Engineer: The target is a putative tRNA (cytidine(34)-2'-O)-methyltransferase from Planctomycetia.

Target sequence: MDNEKSSDTSEPDVPSDSLADAAPCLQVDEPPVHVVLYQPEIPQNTGNIGRTCVAVGAKLWLVRPLGFKIDEHSVRRAGVDYWHMLNLQLVDSIDEVQQALPQRKFWYFSRFARRSLWEAPIDLGDAIVFGRESAGLPEEILDLDSPQAIRIPTTEQVRSLNLSNTAAIAVYEVLRQHGLLS

Starting minibinder: NDYEGLTEEELENKLIAFYLFNGIDFPEFKEYLESKGVSKEVIAKAERLFKKMMKELEENVKNQ

Folding the sequences together gives this model.
Amino acid sequence: MDNEKSSDTSEPDVPSDSLADAAPCLQVDEPPVHVVLYQPEIPQNTGNIGRTCVAVGAKLWLVRPLGFKIDEHSVRRAGVDYWHMLNLQLVDSIDEVQQALPQRKFWYFSRFARRSLWEAPIDLGDAIVFGRESAGLPEEILDLDSPQAIRIPTTEQVRSLNLSNTAAIAVYEVLRQHGLLS
Amino acid sequence: NDYEGLTEEELENKLIAFYLFNGIDFPEFKEYLESKGVSKEVIAKAERLFKKMMKELEENVKNQ
Repeated sequence: MDNEKSSDTSEPDVPSDSLADAAPCLQVDEPPVHVVLYQPEIPQNTGNIGRTCVAVGAKLWLVRPLGFKIDEHSVRRAGVDYWHMLNLQLVDSIDEVQQALPQRKFWYFSRFARRSLWEAPIDLGDAIVFGRESAGLPEEILDLDSPQAIRIPTTEQVRSLNLSNTAAIAVYEVLRQHGLLS
Repeated sequence: NDYEGLTEEELENKLIAFYLFNGIDFPEFKEYLESKGVSKEVIAKAERLFKKMMKELEENVKNQ
């Protein structure tokens, strides 16, 4: 029984628009984007963001303190053996991430920002910073007048998306901007 | 194996990643490490770090 799941490489008979150039987002030599969670409070959101990071090769940074309530993360998830592939680092401040990424821009997510994610020219290897689920980013970190403050537009009936959905959309927009999705 | 020689920081990162993805307490993480042939010395270090992590999480919630 031939099963394509066991074959990494086949020689497809494709036209000149071969997908050979569509592989860069599967290469994990350098993260295409850094995801920074400032004092995250809900472990399920962080776990879902981690899964997104593994899928695209992004690096996940968690800024302490972590506000996880231990008894609220009791749901076991089957088939998640790739946890060891997560490129994760805990830090005590966003400054530590900036010191590790001195040549990169930092984009700060806030539902109150005026610039949409779609208008933000995010370079490969840049960082996107997300705040606490309950309170967002504090004022000493977030400057809403900065061109690097960004949001995802919603309808008037909803002010924000779940943090893990927001992060996934942001990560994939960076890939889209750089042609890594097609 | 991938767990011998890790710094405490690196081992803590592994513990957090495991917790976030699996929601499994330390006994299950310990069984995983044993299945990979990890030394008793490294497992004991992981247990101390896990207990420290749980205490810090409890204190963080109290302070918020």

Analyst: All structures and binding effects here are model predictions, and experiments might show something different.

Engineer: The first mutation is N22R, in the binder's first helix, where asparagine only grazes the target's V75, R76, V80 and W83. What happens?

Analyst: It is predicted to stabilize the complex, so this variant becomes the parent sequence. Arginine rests against the target's W83, probably because its longer side chain can reach along the aromatic ring.

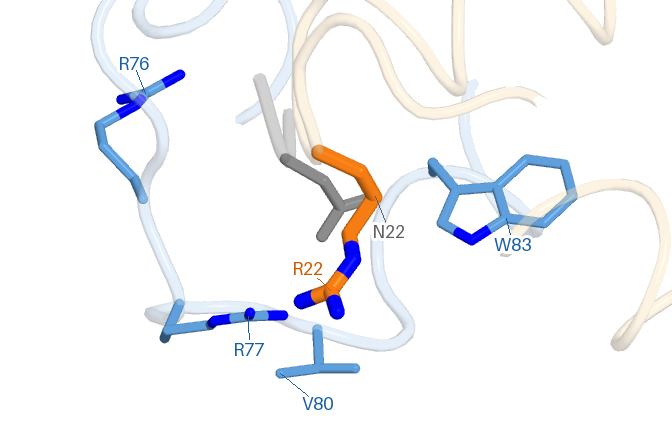
N22R beside target R76, R77, V80 and W83, with the old side chain gray, the new one orange and target residues blue. These views use one predicted model apiece and draw its polar contacts as dashes; only those that persist from model to model count as bonds in the text.

Engineer: What about D2E with V61A? The binder's D2 is in a loop with no lasting target contact, while V61 in helix 3 leans on the target's K69.

Analyst: The pair comes out ahead in the prediction, and both are carried forward. E2 stays free, A61 only brushes K69, and the binder's N60 loses contact with the target's P65. These contacts don't explain the gain, and neither mutation can be credited alone.

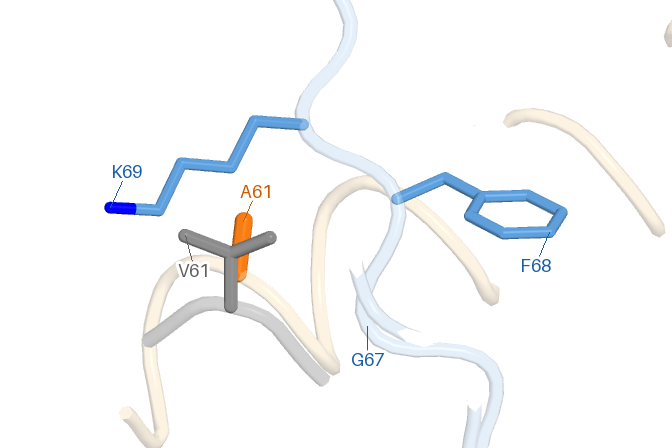
V61A with target G67, F68 and K69.

Engineer: And Y3F? That loop tyrosine lightly touches the target's W83 and H84.

Analyst: This variant is predicted to destabilize the complex and is dropped. F3 settles against W83, and the binder's F21 and Q64 pick up the target's V54 and G67, respectively. The added contacts leave the loss unexplained.

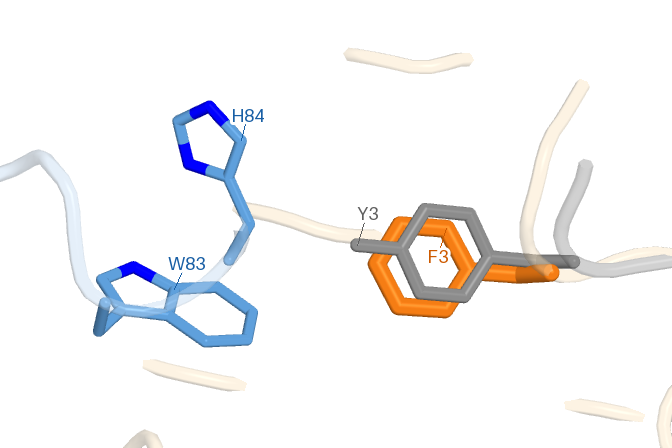
Y3F with target W83 and H84.

Engineer: Y19F removes a hydroxyl in helix 1, where the tyrosine lies against the target's F68. How does it fare?

Analyst: It falls far behind in the prediction, and the parent sequence stays. No reliable binding arrangement emerges, so there are no new contacts to show why such a small change matters here.

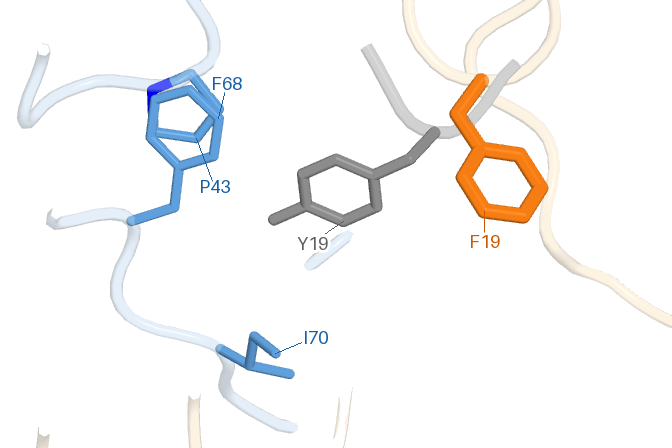
Y19F with target P43, F68 and I70, the variant overlaid on the parent's pose.

Engineer: What does K14N do? This helix 1 lysine just skims the target's W83 and H84.

Analyst: It is predicted to destabilize the complex severely and is set aside. The binder cannot be placed with confidence. Asparagine is shorter and less suited to helices than lysine, so it may unsettle the helix carrying much of the interface.

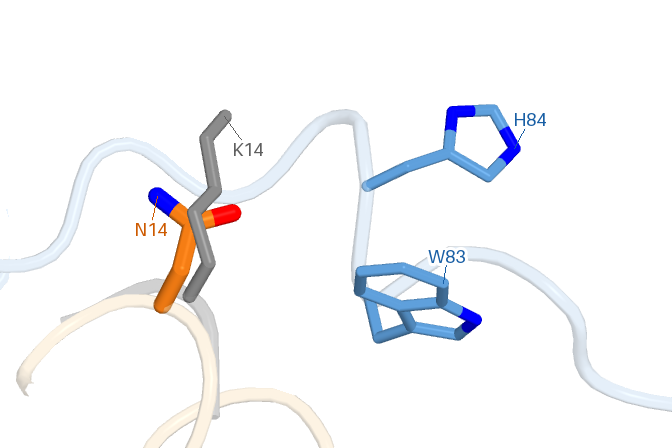
K14N with target W83 and H84, the variant overlaid on the parent's pose.

Engineer: E12K reverses a charge in helix 1. The glutamate forms a salt bridge with the target's R64 and touches its L90.

Analyst: That one comes out behind in the prediction, so E12 stays. Lysine puts a positive charge near R64, and repulsion is the likely cost. The binder's E9 takes over the bridge, while its R22 trades a hydrogen bond to the target's R77 backbone for a salt bridge with target D81, but this evidently doesn't compensate.

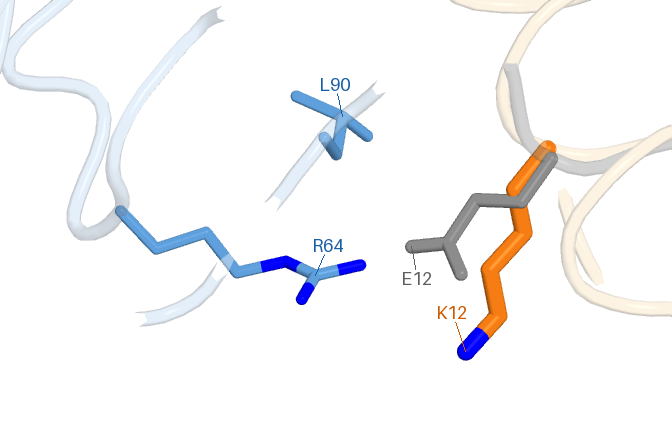
E12K with target R64 and L90.

Engineer: Suppose I16M is combined with Y19F. In helix 1, I16 sits against the target's L88 and L90, and Y19 against its F68.

Analyst: The prediction puts this variant far behind, with no trustworthy pose, and neither mutation is kept. Y19F alone does the same on this parent sequence, so the result says little about methionine.

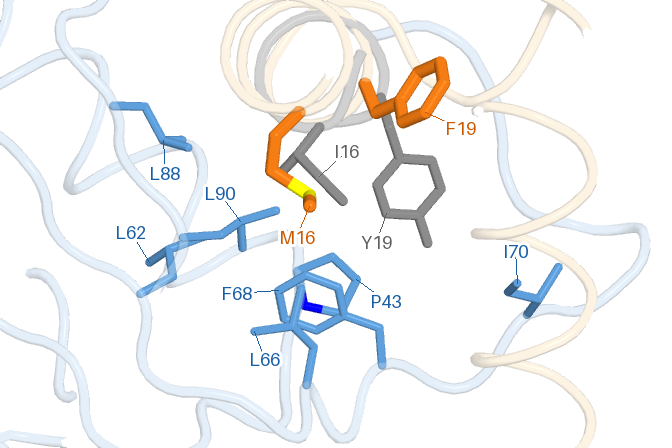
I16M and Y19F with target P43, L62, L66, F68, I70, L88 and L90, the variant overlaid on the parent's pose.

Engineer: How about F21S? This helix 1 ring nestles among the target's G50, R51, V80, Y82, W83 and L86.

Analyst: Serine is predicted to destabilize the complex, so phenylalanine remains. S21 hydrogen-bonds to the V80 backbone and still meets Y82 and W83, but no longer reaches the rest. Elsewhere, the binder's Q64 gains target G67, and R22 loses its bond to target R77. A small polar group probably leaves this largely hydrophobic pocket underfilled.

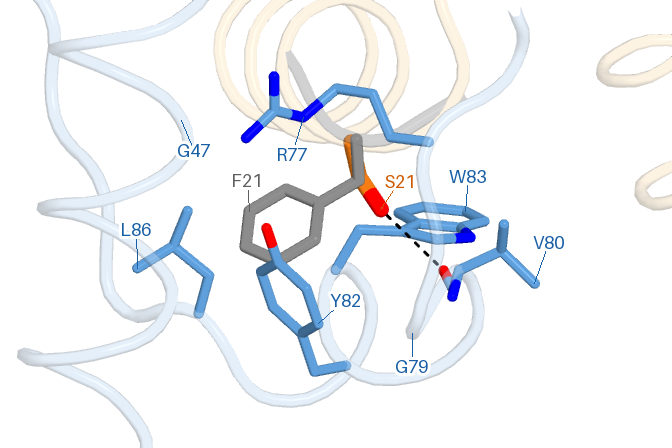
F21S with target G47, R77, G79, V80, Y82, W83 and L86.

Engineer: I24P changes the loop after helix 1, where isoleucine contacts the target's I70. What is the result?

Analyst: It comes out ahead in the prediction and joins the parent sequence. Proline has no persistent target contact, and the binder's F21 loses target L86. The benefit may instead come from the backbone, since proline restricts a loop's shape and could help hold the helices in place.

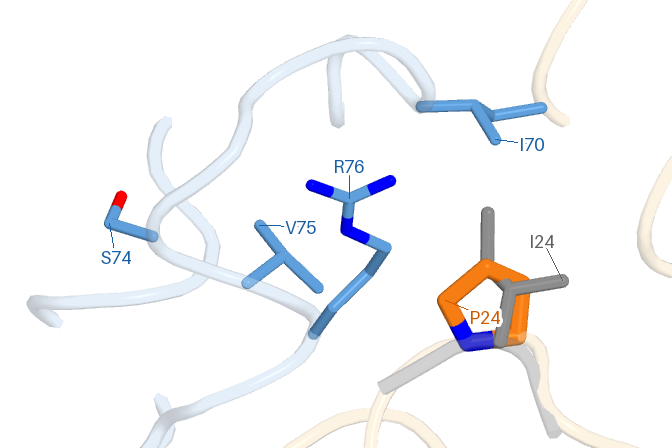
I24P with target I70, S74, V75 and R76.

Engineer: What does Y3F do on this parent sequence, where the tyrosine grazes the target's W83?

Analyst: The prediction is essentially unchanged, and Y3 is retained. F3 lies against W83, and the binder's K14 gains a hydrogen bond to the target's H84 backbone. The earlier penalty doesn't recur, but closer contact again brings no predicted gain.

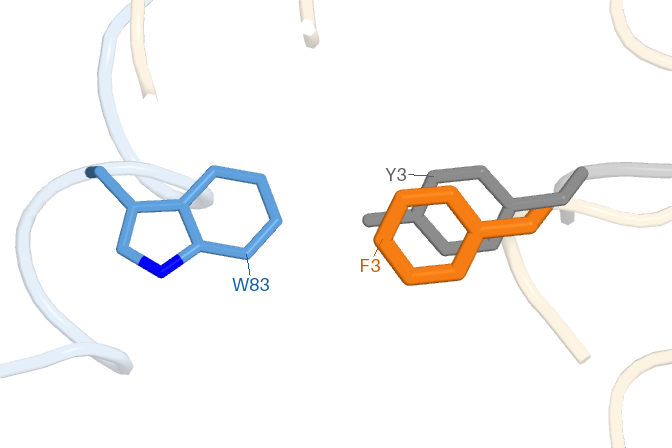
Y3F with target W83.

Engineer: And Y3F together with V42T? Y3 brushes the target's W83, while V42 in helix 3 has no regular contact with the target.

Analyst: They come out level in the prediction, and neither is adopted. Neither new residue holds a target contact, though the binder's F21 regains target L86. Threonine resembles valine in shape, which may be why it is tolerated away from the interface.

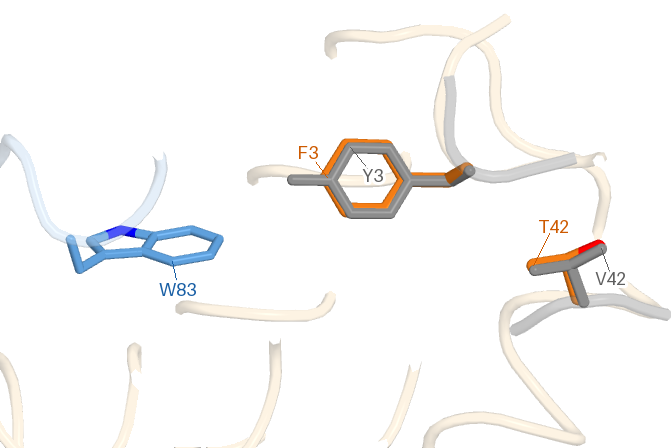
The Y3F, V42T variant with target W83.

Engineer: What about I16M alone? The isoleucine now touches the target's L66, L88 and L90.

Analyst: A large destabilization of the complex is predicted, so I16 stays. The binder adopts a different pose, with methionine against the target's P43, F68 and I70. Branched isoleucine seems to fit the leucine patch in a way the longer, flexible methionine cannot, although both are hydrophobic.

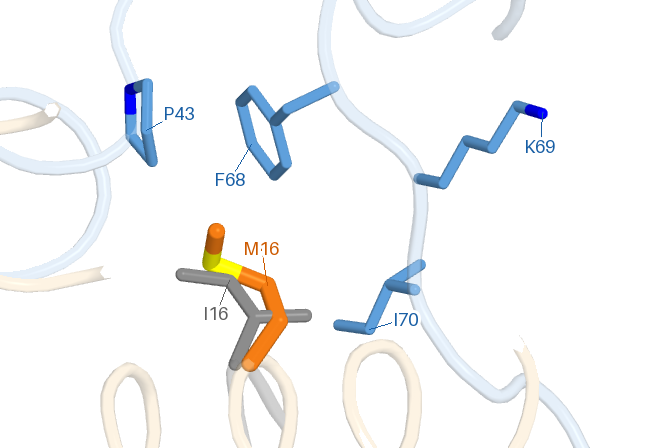
I16M with target P43, F68, K69 and I70, the old binder overlaid on the new pose.

Engineer: Take Y32F with A61S. Y32 in helix 2 rests on the target's W83, and A61 in helix 3 now sits against its K69.

Analyst: Predicted stability hardly moves, and the parent sequence stands. Both new residues keep the same partners. That suggests the ring at position 32 matters more than its hydroxyl and that another small residue fits at 61, though the two are only assessed together.

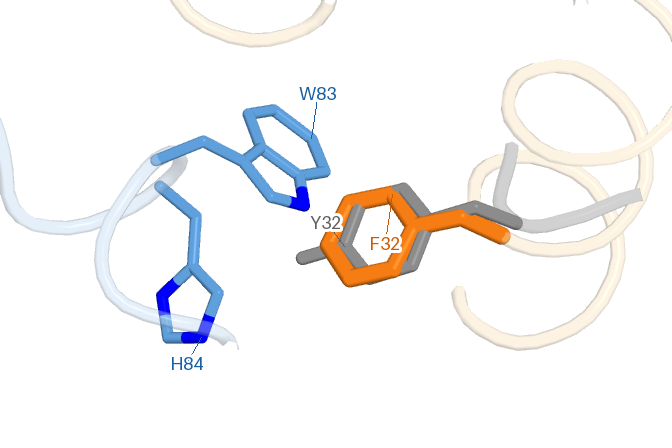
Y32F with target W83 and H84.

Engineer: How does Y19F fare now, with the tyrosine touching the target's F68 and V75?

Analyst: It comes out about even in the prediction and isn't carried forward. F19 keeps F68 but loses V75. The hydroxyl therefore can't be essential in every setting. This parent sequence differs from the earlier one only by I24P, so proline may make the pose more tolerant.

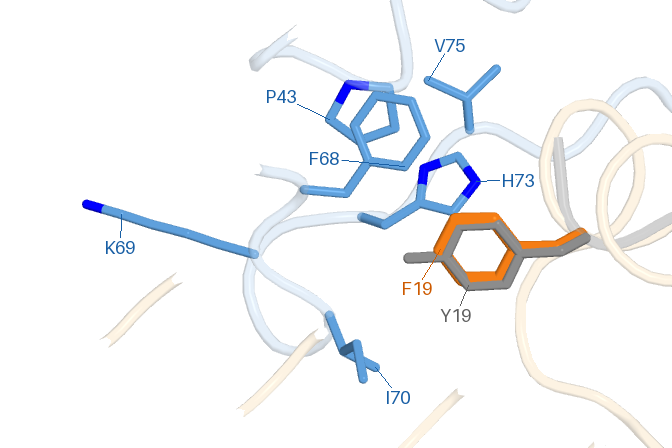
Y19F with target P43, F68, K69, I70, H73 and V75.

Engineer: P24M replaces that loop proline, which stays clear of the target. What follows?

Analyst: The complex is predicted to be destabilized, so proline is kept. Methionine reaches the target's I70, as isoleucine does. The binder's Y19 gains target P43, and the target's R76 pairs with binder E28 but also lies near the like-charged binder R22. Both residues that touch I70 trail proline, which suggests loop shape counts for more than that contact.

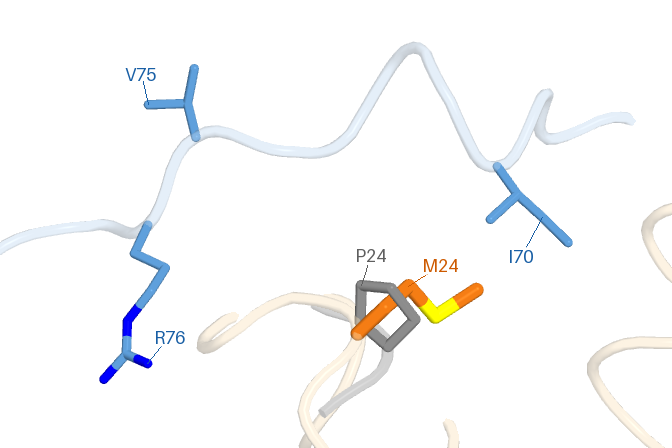
P24M with target I70, V75 and R76.

Engineer: And P27E, in helix 2, where the proline has no sustained contact with the target?

Analyst: It makes no appreciable difference to the prediction, and P27 remains. Glutamate finds no target partner either, so its charge probably has little to act on.

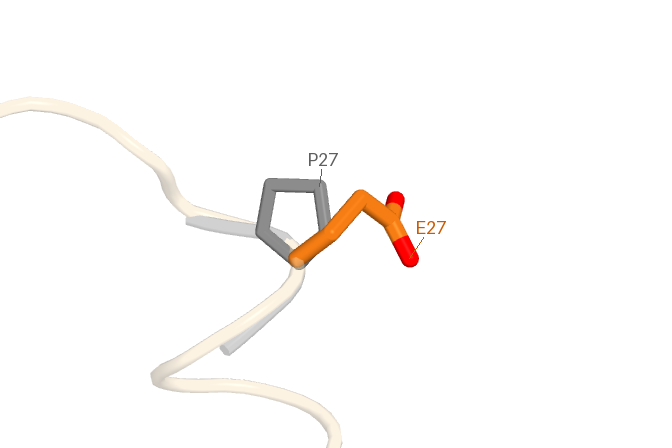
P27E, with no target residue near enough to be drawn.

Engineer: What about N60I? This helix 3 asparagine touches the target's P65 and hydrogen-bonds to its L66 backbone.

Analyst: It ends up behind in the prediction and is discarded. Isoleucine touches P65 and L66, and the binder's F21 regains target L86, but the hydrogen bond is gone. A nonpolar side chain likely leaves that backbone group without a partner.

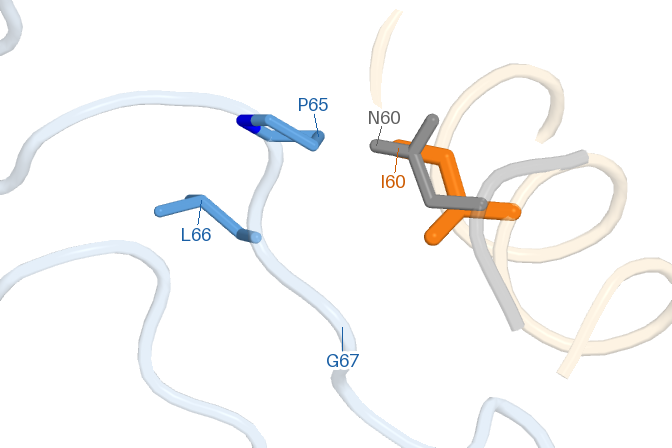
N60I with target P65, L66 and G67.

Engineer: Which design is best overall?

Analyst: The one carrying D2E, N22R, I24P and V61A. It comes out far ahead of the start in the prediction, with a confidently modelled interface.

Its sequence: NEYEGLTEEELENKLIAFYLFRGPDFPEFKEYLESKGVSKEVIAKAERLFKKMMKELEENAKNQ

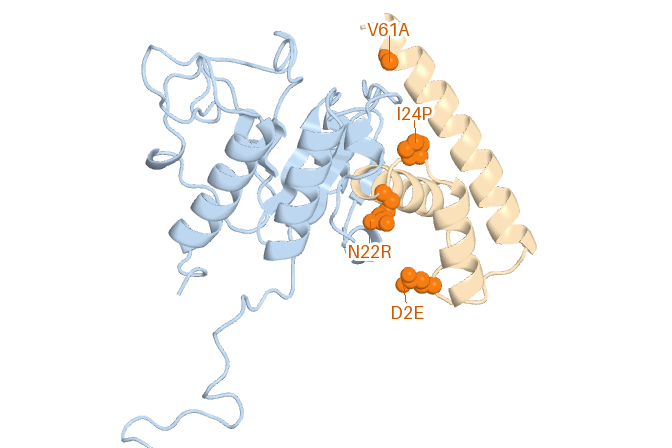
The final complex, with the target pale blue, the binder pale orange and the side chains that differ from the start as orange spheres.

Engineer: So what does this target want from a binder?

Analyst: The predictions favor a hydrophobic face on helix 1, with branched I16 on the target's L66, L88 and L90, and a large ring at 21 against its G50, Y82 and W83. The binder's Y19 and L20 cover target F68, with tyrosine the safer choice at 19. The target's W83 is surrounded by the binder's F18, R22, F29 and Y32, while binder M54 and L57 meet target I70. Of these, F18, L20, F29, M54 and L57 are never varied, so their roles rest on modelled contacts alone.

Around that core, the predictions favor an acid at 12 facing target R64, a hydrogen-bonding side chain at 60 for the target's L66 backbone, and proline at 24. They argue against a positive charge at 12, asparagine at 14, methionine at 16, serine at 21, and adding hydrophobic contact at the expense of the proline at 24 or the hydrogen bond at 60.